On the Cupin type-2 domain-containing protein, a bacterial target, the binder covers a mostly polar surface made of a lysine-rich stretch, neighbouring strands, a histidine-bearing loop and the C-terminal tail. The binder is an antibody Fv. All structures and binding effects here come from computation, not measurement.

Target sequence: MKVLTLADFQQFSSEKMKKNNLFQTPRFFCDIYCFEPGQEQKGHIHGEQDKVYIVLEGEGTFQVGSEKQVLRPGQGTMAPAGDEHGVKNHTQQRLKVLVFVAPNQA

Starting design: VH: QVQLQESGPGLVKPSQTLSLTCSFSGFALLFGDDYVGWIRQPSGKGLEWLAHIDDFDRIRYNPSLKSRLTISKDTSKNQVSLKITSVTAADTAVYFCARIDEQYDIIEDWGQGTLVTVSS VL: DIQMTQSTSSLSASVGDRVTITCRASQDIRNFLSWYQQKPGKAVKLLIYYSDKLQSGVPSRFSGSGSGTDYTLTISSLQQEDFATYFCLQNRKSPRTFGQGTKLEIK

Here is the predicted structure of the unmutated complex.
């Protein structure tokens, strides 16, 4: 049984948002995305991959398709394959987001 | 400015292992925003996608070739390598290294290509 | 695998012409299509991604259109530097697959 502690996978970068890989198989991967204030993941579109976002800490603006919403800890959303999606830390606090993507790699 | 440069043996004998190296600059496999991959073009034929890898060793192989392919990286040198085992004349091609942008999963930058000939 | 077909392998045109190049997928690819330009002795160049989005630094005379299985690259007024081979690529479903290419030649 592989056990990890989330606190060990929460690195930030001053250059841009940081992805921290937790688990992966050929069928999926799981990351924590860490955003300093103002950092963002610009709009993304994937052909095969569904992406789940769950906010762990802070709050951010999430885009799925043409819709945008602010999400807070304990809230999540999902971007199906084909839908444009992105995240912006619009706040002055750090944002940490649990991310699930299936399948692995496009 | 993004640059990718392929290097390889030029000539490989049948049944041997073909090894290719891509050296790149202008980006790094550090933030999960890019992957580096390999495409080949046999003479007079279409392009064929082979494999790609990111900074977390997230790897995808072309299923038709998966059993013969190994992709790996050396992030300290900004290099990605591809090995193809048990080569035949059908593996004779120009081999391209490429940067794939994770945002749209598109091939954004290509190397110039290197010719590999499989001949006895 | 999704097969990509470019029914025209070679096409002759003159500077100033409007040129269209077509690409057909064996199944719906939901605009996950890009267009590339290949010239002898030069790196392959991305022109259009996601069916109709122009890559930065590409002249506005290039445009893409289409949906479903049928996609088109248009060059609105052909320039001398546009004589090249053009191919499409689908990234809707792994493995990525390419059209065979259309060579655009001087008439």
């Amino acid at each position: 049984m592989k056990v990890l502690t989330l606190a060990d996978f929460q690195q930030f970068s001053s250059e841009k948002m940081k992805k921290n890989n937790l688990f992966q198989t050929p069928r999926f991967f799981c990351d924590i995305y860490c955003f300093e204030p103002g950092q963002e993941q610009k709009g993304h579109i994937h052909g095969e991959q569904d992406k789940v976002y769950i906010v762990l800490e802070g709050e951010g603006t999430f885009q799925v398709g043409s819709e945008k919403q602010v999400l807070r800890p304990g809230q999540g959303t999902m971007a199906p394959a084909g839908d444009e999606h992105g995240v912006k830390n619009h706040t002055q606090q750090r944002l940490k987001v649990l991310v699930f993507v299936a399948p692995n790699q496009a | 400015q993004v640059q990718l440069q392929e290097s390889g043996p030029g000539l490989v004998k049948p049944s041997q292992t073909l090894s290719l190296t891509c050296s790149f600059s202008g980006f790094a496999l550090l933030f999960g925003d890019d992957y580096v991959g390999w495409i080949r073009q046999p003479s007079g034929k279409g392009l064929e996608w082979l494999a790609h890898i990111d900074d977390f060793d997230r790897i995808r192989y072309n299923p038709s070739l998966k059993s013969r392919l190994t992709i790996s990286k050396d992030t300290s040198k900004n290099q990605v390598s591809l090995k193809i085992t048990s080569v035949t004349a059908a593996d004779t091609a120009v081999y391209f290294c490429a940067r794939i942008d994770e945002q749209y999963d598109i091939i954004e930058d290509w190397g110039q290509g290197t010719l590999v000939t499989v001949s006895s | 695998d999704i097969q990509m077909t470019q029914s025209t392998s070679s096409l002759s045109a003159s500077v100033g012409d409007r040129v269209t190049i077509t690409c057909r997928a064996s199944q719906d690819i939901r605009n996950f299509l890009s267009w590339y330009q290949q010239k002898p002795g030069k790196a392959v160049k991305l022109l259009i991604y996601y069916s109709d989005k122009l890559q930065s630094g590409v002249p506005s005379r290039f445009s893409g259109s289409g949906s479903g299985t049928d996609y088109t690259l248009t060059i609105s007024s052909l320039q001398q530097e546009d004589f090249a081979t053009y191919f499409c690529l689908q990234n809707r479903k792994s493995p990525r697959t390419f059209g065979q290419g259309t060579k655009l030649e001087i008439k």

Binder residues carry H: for the heavy chain or L: for the light chain, and target residues have no prefix. Numbering is sequential along each chain.

## Design 1: H:Q103D and H:D105E

In CDR-H3, H:Q103 lies against H44 and hydrogen-bonds to the G43 and I45 backbones, while H:D105 bonds to H46 and touches A106. With both replaced, the modelled interaction gets stronger, and the pair is carried forward.

H:D103 forms a salt bridge with K19 and a hydrogen bond to Q41, and H:E105 keeps the H46 bond. The new charge pair probably helps offset the hydrogen bonds that H:E102 loses to H44 and H46.

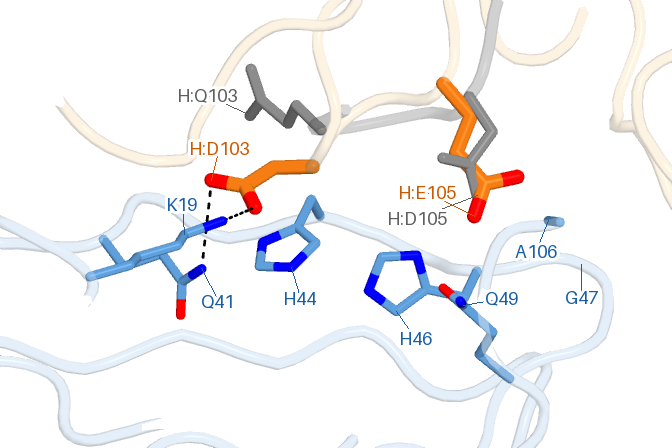
H:Q103D and H:D105E near K19, Q41, H44 and H46, with old side chains gray, new ones orange and target residues blue. Only one of the repeated predictions is pictured each time, with dashes for its possible hydrogen bonds; the discussion ignores those that don't recur across predictions.

## Design 2: H:Y35A and H:E102T

H:Y35 has no lasting target contact, and H:E102 pairs with K19. The design scores level with the best so far and is not kept. Threonine only grazes K19 and H46, so this salt bridge seems dispensable, perhaps because H:D103 also engages the lysine.

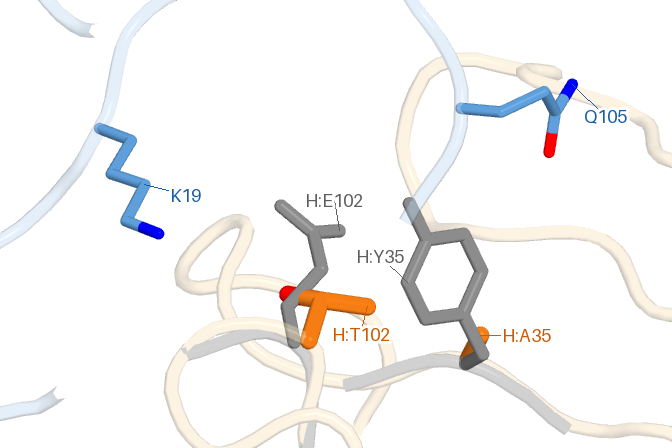
H:E102T and H:Y35A, shown with K19 and Q105.

## Design 3: H:D54H and H:D57L

In CDR-H2, H:D54 makes no stable contact and H:D57 just brushes Q24. The design scores far below the best so far. The new side chains engage the target no more than the old, and the contacts do not explain the drop.

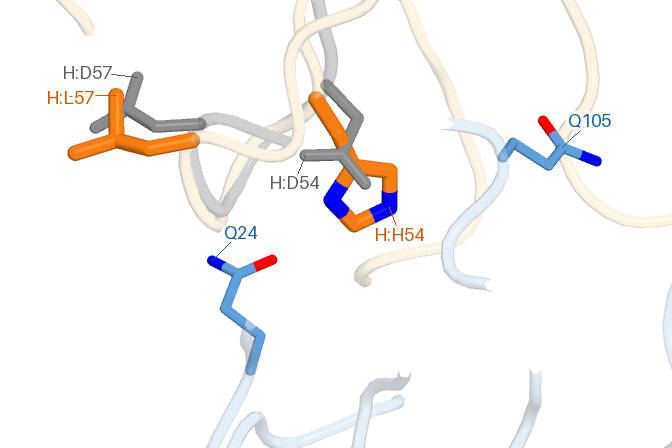
H:D57L and H:D54H, shown with Q24 and Q105.

## Design 4: H:F31L and H:I59F

H:F31, in CDR-H1, rests on S13, E15 and K16 and shares a backbone hydrogen bond with K19; H:I59 skims Q105. The modelled interface deteriorates. Leucine retains only K16, and H:F59 finds no steady partner. The ring at H:31 may cover this loop better than a smaller, branched group.

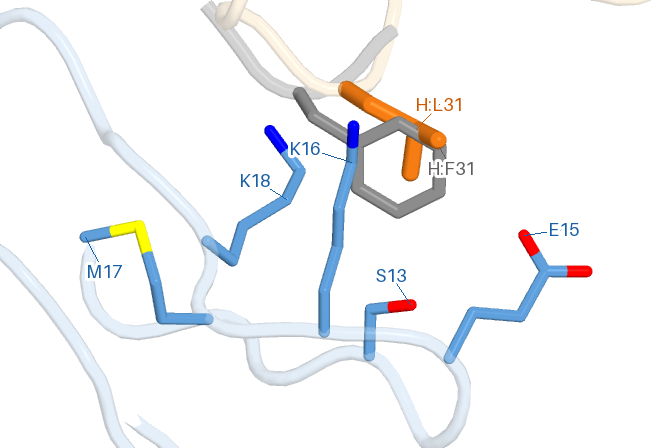
H:F31L beside S13, E15 and K16.

## Design 5: H:D103M and H:Y104S

H:D103 engages K19, Q41 and H44, while H:Y104 leans on H44 and bonds to the G43 backbone. The replacements are predicted to destabilize the complex greatly. Methionine still touches Q41 and H44 but lacks the salt bridge and hydrogen bond, and serine loses steady contact. Both the missing charge and the missing ring could contribute.

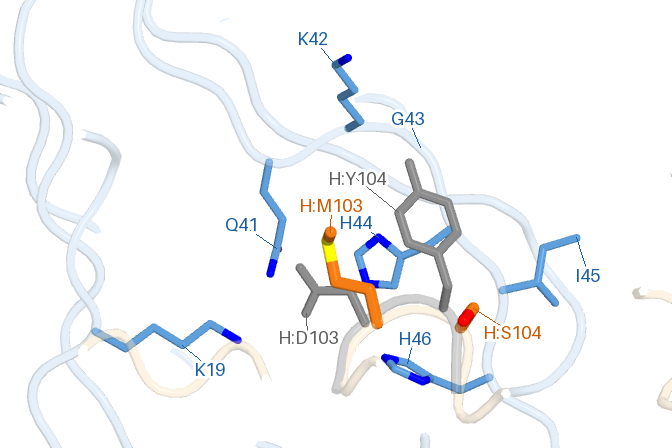
H:D103M and H:Y104S near K19, Q41, G43 and H44.

## Design 6: H:E102Y, L:Y50H and L:R92T

H:E102 pairs with K19, L:Y50 lies against I45, and L:R92 bonds to the G47 backbone. By the model, this design is less likely to bind.

H:Y102 reaches F29, H46 and A106 and bonds to Q49, and L:H50 stays on I45, but L:T92 hardly meets the target. The added packing apparently fails to make up for lost polar contacts, which include bonds from H:R60 and H:Y104.

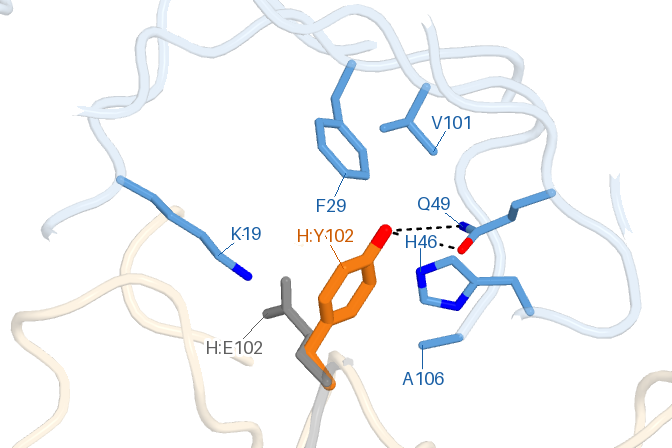
H:E102Y among K19, F29, H46, Q49 and A106.

## Design 7: H:D34V and H:Y104F

H:D34 has no regular target partner, and H:Y104 contacts H44 and the G43 backbone. The modelled interface improves, making this the best design so far.

H:F104 gives up the G43 hydrogen bond and sits against K42 and H44, suggesting that the ring suffices without a hydroxyl. H:V34 makes no steady contact, though it could contribute indirectly, as nearby H:F31 now reaches K18.

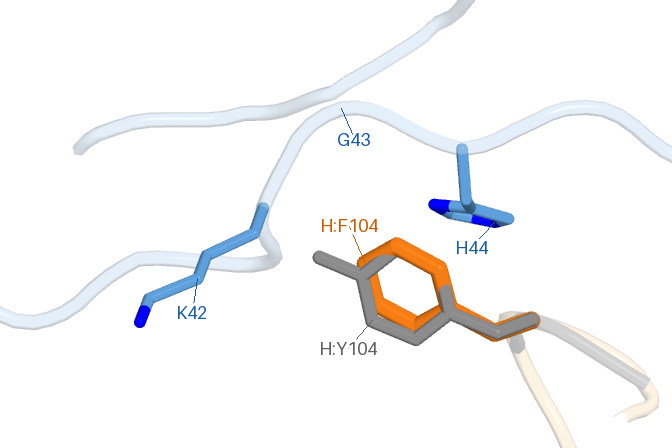
H:Y104F beside K42, G43 and H44.

## Design 8: H:I59Y and L:S94H

H:I59 grazes Q105, and the L:S94 backbone bonds to E48. The modelled interaction is essentially unchanged, and neither replacement is kept. New hydrogen bonds from H:Y59 to Q105 and H:R60 to A106 may balance the loss of the E48 bond and of the one between L:R96 and A106.

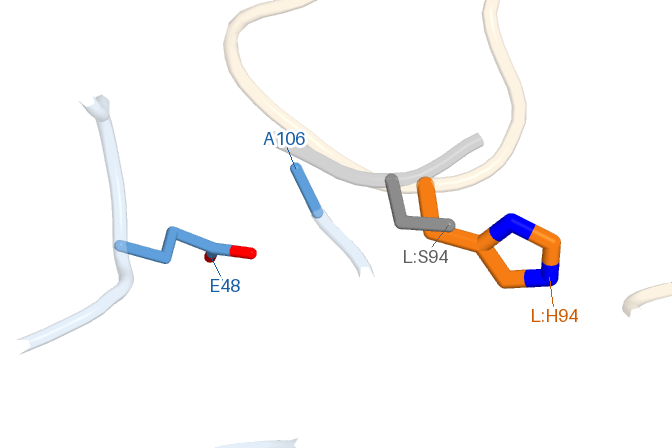
L:S94H near E48 and A106.

## Design 9: H:F31D, H:D103Q and H:F104W

H:F31 covers S13, E15, K16 and K18; H:D103 bonds to K19 and Q41; H:F104 meets K42 and H44. The modelled interaction gets much weaker.

H:D31 keeps only K18, now as a salt bridge, H:Q103 contacts H44 and H46, and H:W104 lies on H44 and I45. Although H:D33 and H:E102 pick up K19, these charge pairs seem unable to replace the original packing and bonds.

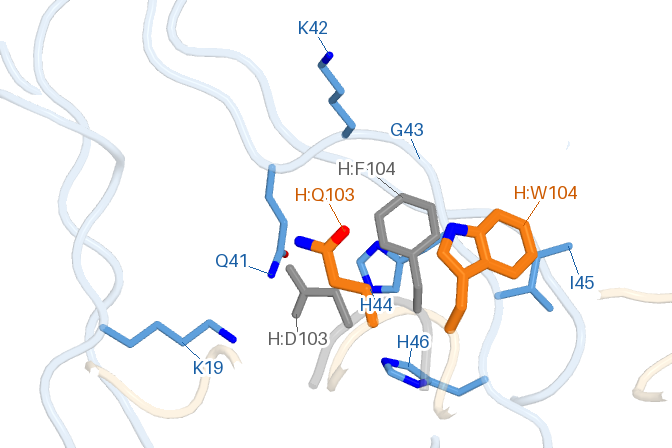
H:D103Q and H:F104W with K19 and the stretch from Q41 to H46.

## Design 10: H:A28S, L:F32L and L:R96W

H:A28 has no persistent contact, L:F32 spans I45, H46 and G47, and L:R96 bonds to the A106 backbone. The design scores above the best so far, and all three replacements are carried forward.

L:L32 touches only I45, and neither H:S28 nor L:W96 steadily engages the target. New hydrogen bonds join H:E105 to the G47 backbone and L:Y50 to the I45 backbone. Leucine may leave room for these, but no replacement can be credited alone.

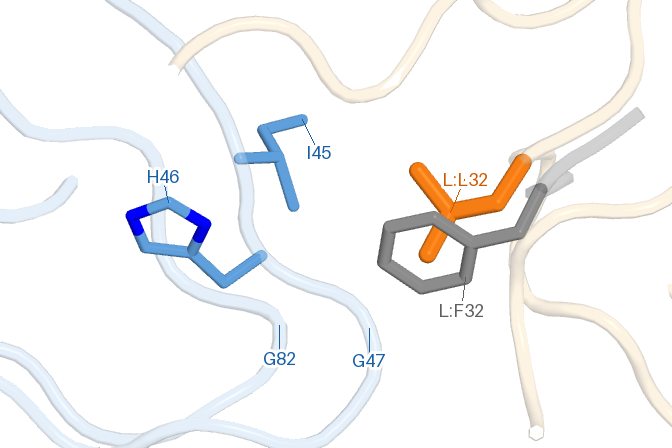
L:F32L beside I45, H46, G47 and G82.

## Design 11: H:I59S and H:R60S

H:I59 brushes Q105, and H:R60 now bonds to the N104 backbone. The model finds binding about equally likely, so the best design so far stands. H:S59 remains peripheral, while H:S60 touches Q105 and bonds to the A106 backbone. The tail seems to accept alternative hydrogen-bonding arrangements.

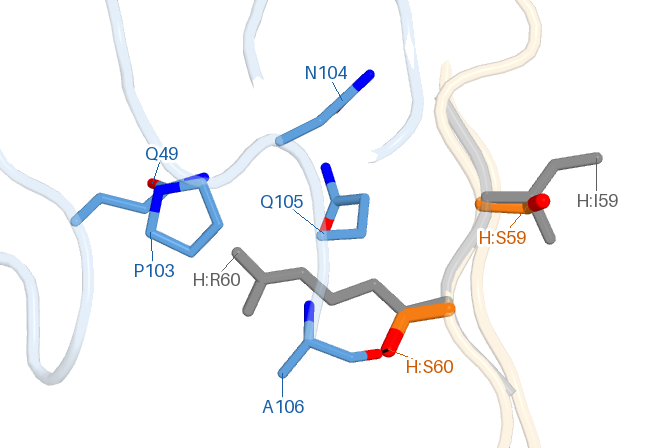
H:R60S and H:I59S near N104, Q105 and A106.

## Design 12: H:F31Q, H:D57H and H:R60L

H:F31 contacts S13, E15, K16 and the K19 backbone, H:D57 skims Q24, and H:R60 bonds to N104. The replacements are predicted to destabilize the complex.

H:Q31 scarcely reaches K16, H:H57 stays marginal, and H:L60 rests on Q105 and A106. Losing the ring at H:31 is a plausible cause, as in design 4.

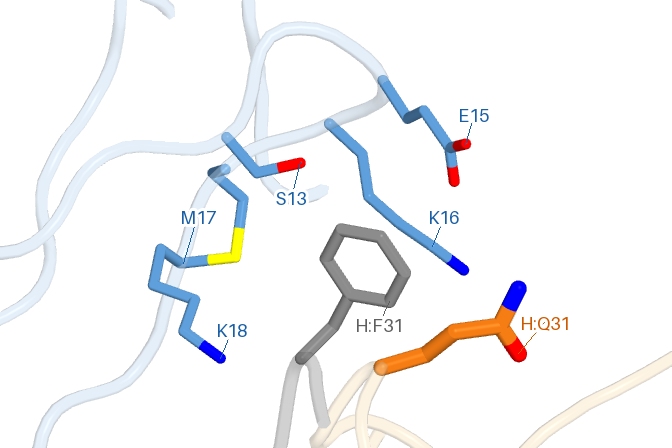
H:F31Q beside S13, E15 and K16.

## Design 13: H:D103Q and L:L32F

Both replacements restore starting residues, where H:D103 engages K19, Q41 and H44 and L:L32 touches I45. The modelled interface deteriorates sharply.

Glutamine and phenylalanine recover their original contacts, and H:E102 pairs with K19, but H:F31 loses its K19 backbone bond and H:F56 leaves N20. Together with designs 1, 5 and 9, this suggests that K19 is best served by a carboxylate at H:103, though that position never changes alone.

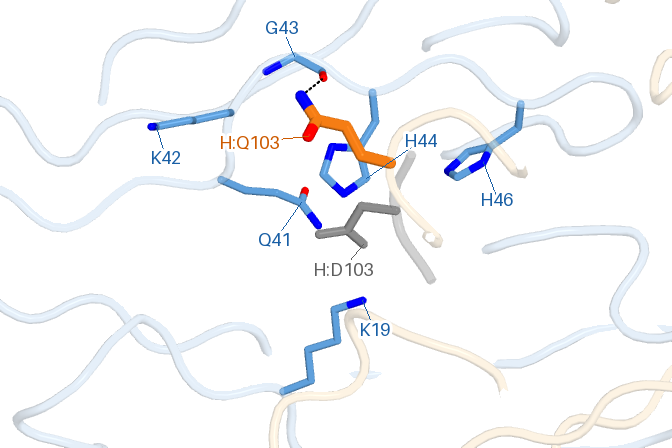
H:D103Q near K19, Q41, G43 and H44.

## Design 14: H:R60H and L:R92T

These arginines bond to the N104 and G47 backbones, respectively. Predicted stability is about the same, and the replacements are not retained. Histidine preserves the N104 bond, and L:R30 takes over at G47, which may explain why L:T92 can get by with a glancing contact.

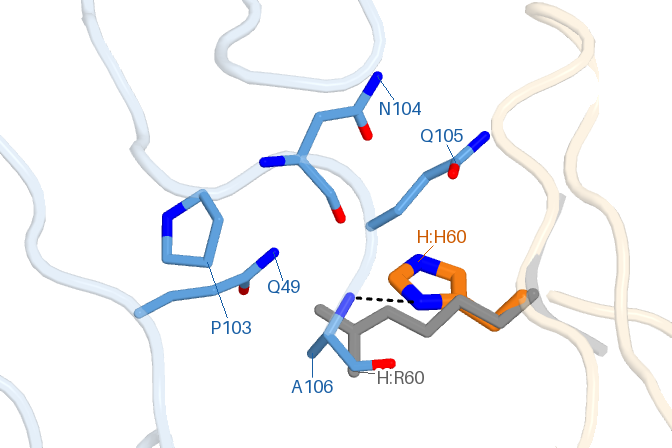
H:R60H near N104, Q105 and A106.

## Design 15: H:F31P, L:N91D and L:R92L

H:F31 lies on S13, E15 and K16 and bonds to K19, while L:N91 grazes G47 and L:R92 bonds to its backbone. The design scores below the best so far.

Proline only brushes K19, and neighbouring H:L30 loses its bond to K18. L:D91 remains peripheral, L:L92 rests on G47, and H:E105 loses its bond there. Proline has neither an aromatic ring nor a backbone NH, which probably contributes to the decline.

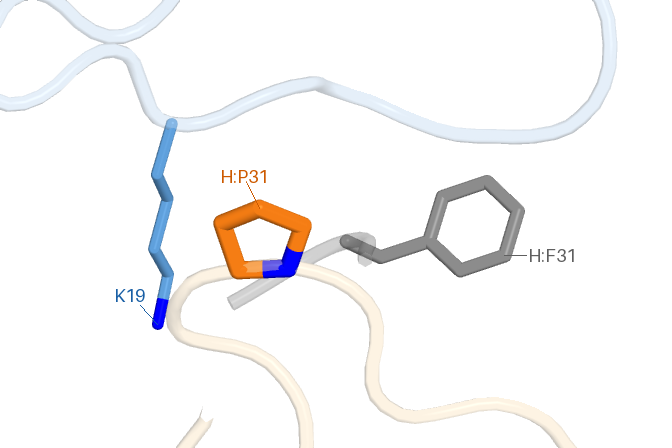
H:F31P near K19, with the old binder superimposed on the new pose.

## What the predictions favor

Design 10 is the best overall and scores far above the start, with a confidently predicted interface. It carries H:A28S, H:D34V, H:Q103D, H:Y104F, H:D105E, L:F32L and L:R96W.

Final design: VH: QVQLQESGPGLVKPSQTLSLTCSFSGFSLLFGDVYVGWIRQPSGKGLEWLAHIDDFDRIRYNPSLKSRLTISKDTSKNQVSLKITSVTAADTAVYFCARIDEDFEIIEDWGQGTLVTVSS VL: DIQMTQSTSSLSASVGDRVTITCRASQDIRNLLSWYQQKPGKAVKLLIYYSDKLQSGVPSRFSGSGSGTDYTLTISSLQQEDFATYFCLQNRKSPWTFGQGTKLEIK

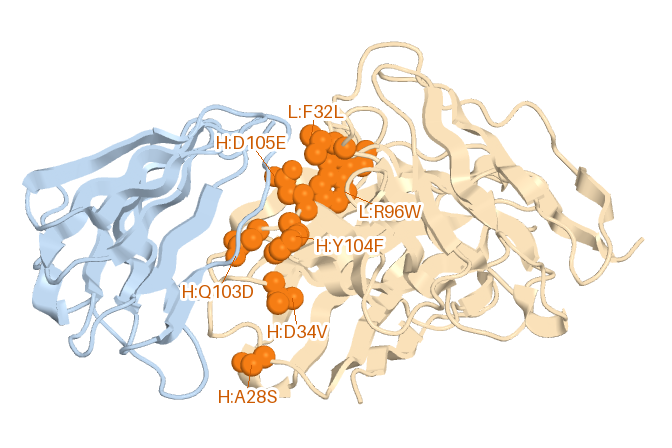
The whole final complex, with the target pale blue, the binder pale orange and side chains that differ from the start as orange spheres.

The predictions favor two main anchors, both inferred from combined replacements: aspartate at H:103, facing K19 and Q41, and phenylalanine at H:31, covering S13, E15 and K16. Along the histidine-bearing loop, they favor phenylalanine at H:104, glutamate at H:105 to bond with H46 and G47, and leucine at L:32 with tyrosine at L:50 against I45. H:F56 on K19 to N21 and the salt bridges from H:D33 to K16 and H:R58 to D31 also support the modelled interface, though these residues are never varied.

H:59, H:60 and L:92 tolerate some polar alternatives, and H:102 accepts threonine, without predicted gain. The replacements to avoid, by the model, are those that remove the ring at H:31 or the charge at H:103, and the pairing of H:D54H with H:D57L.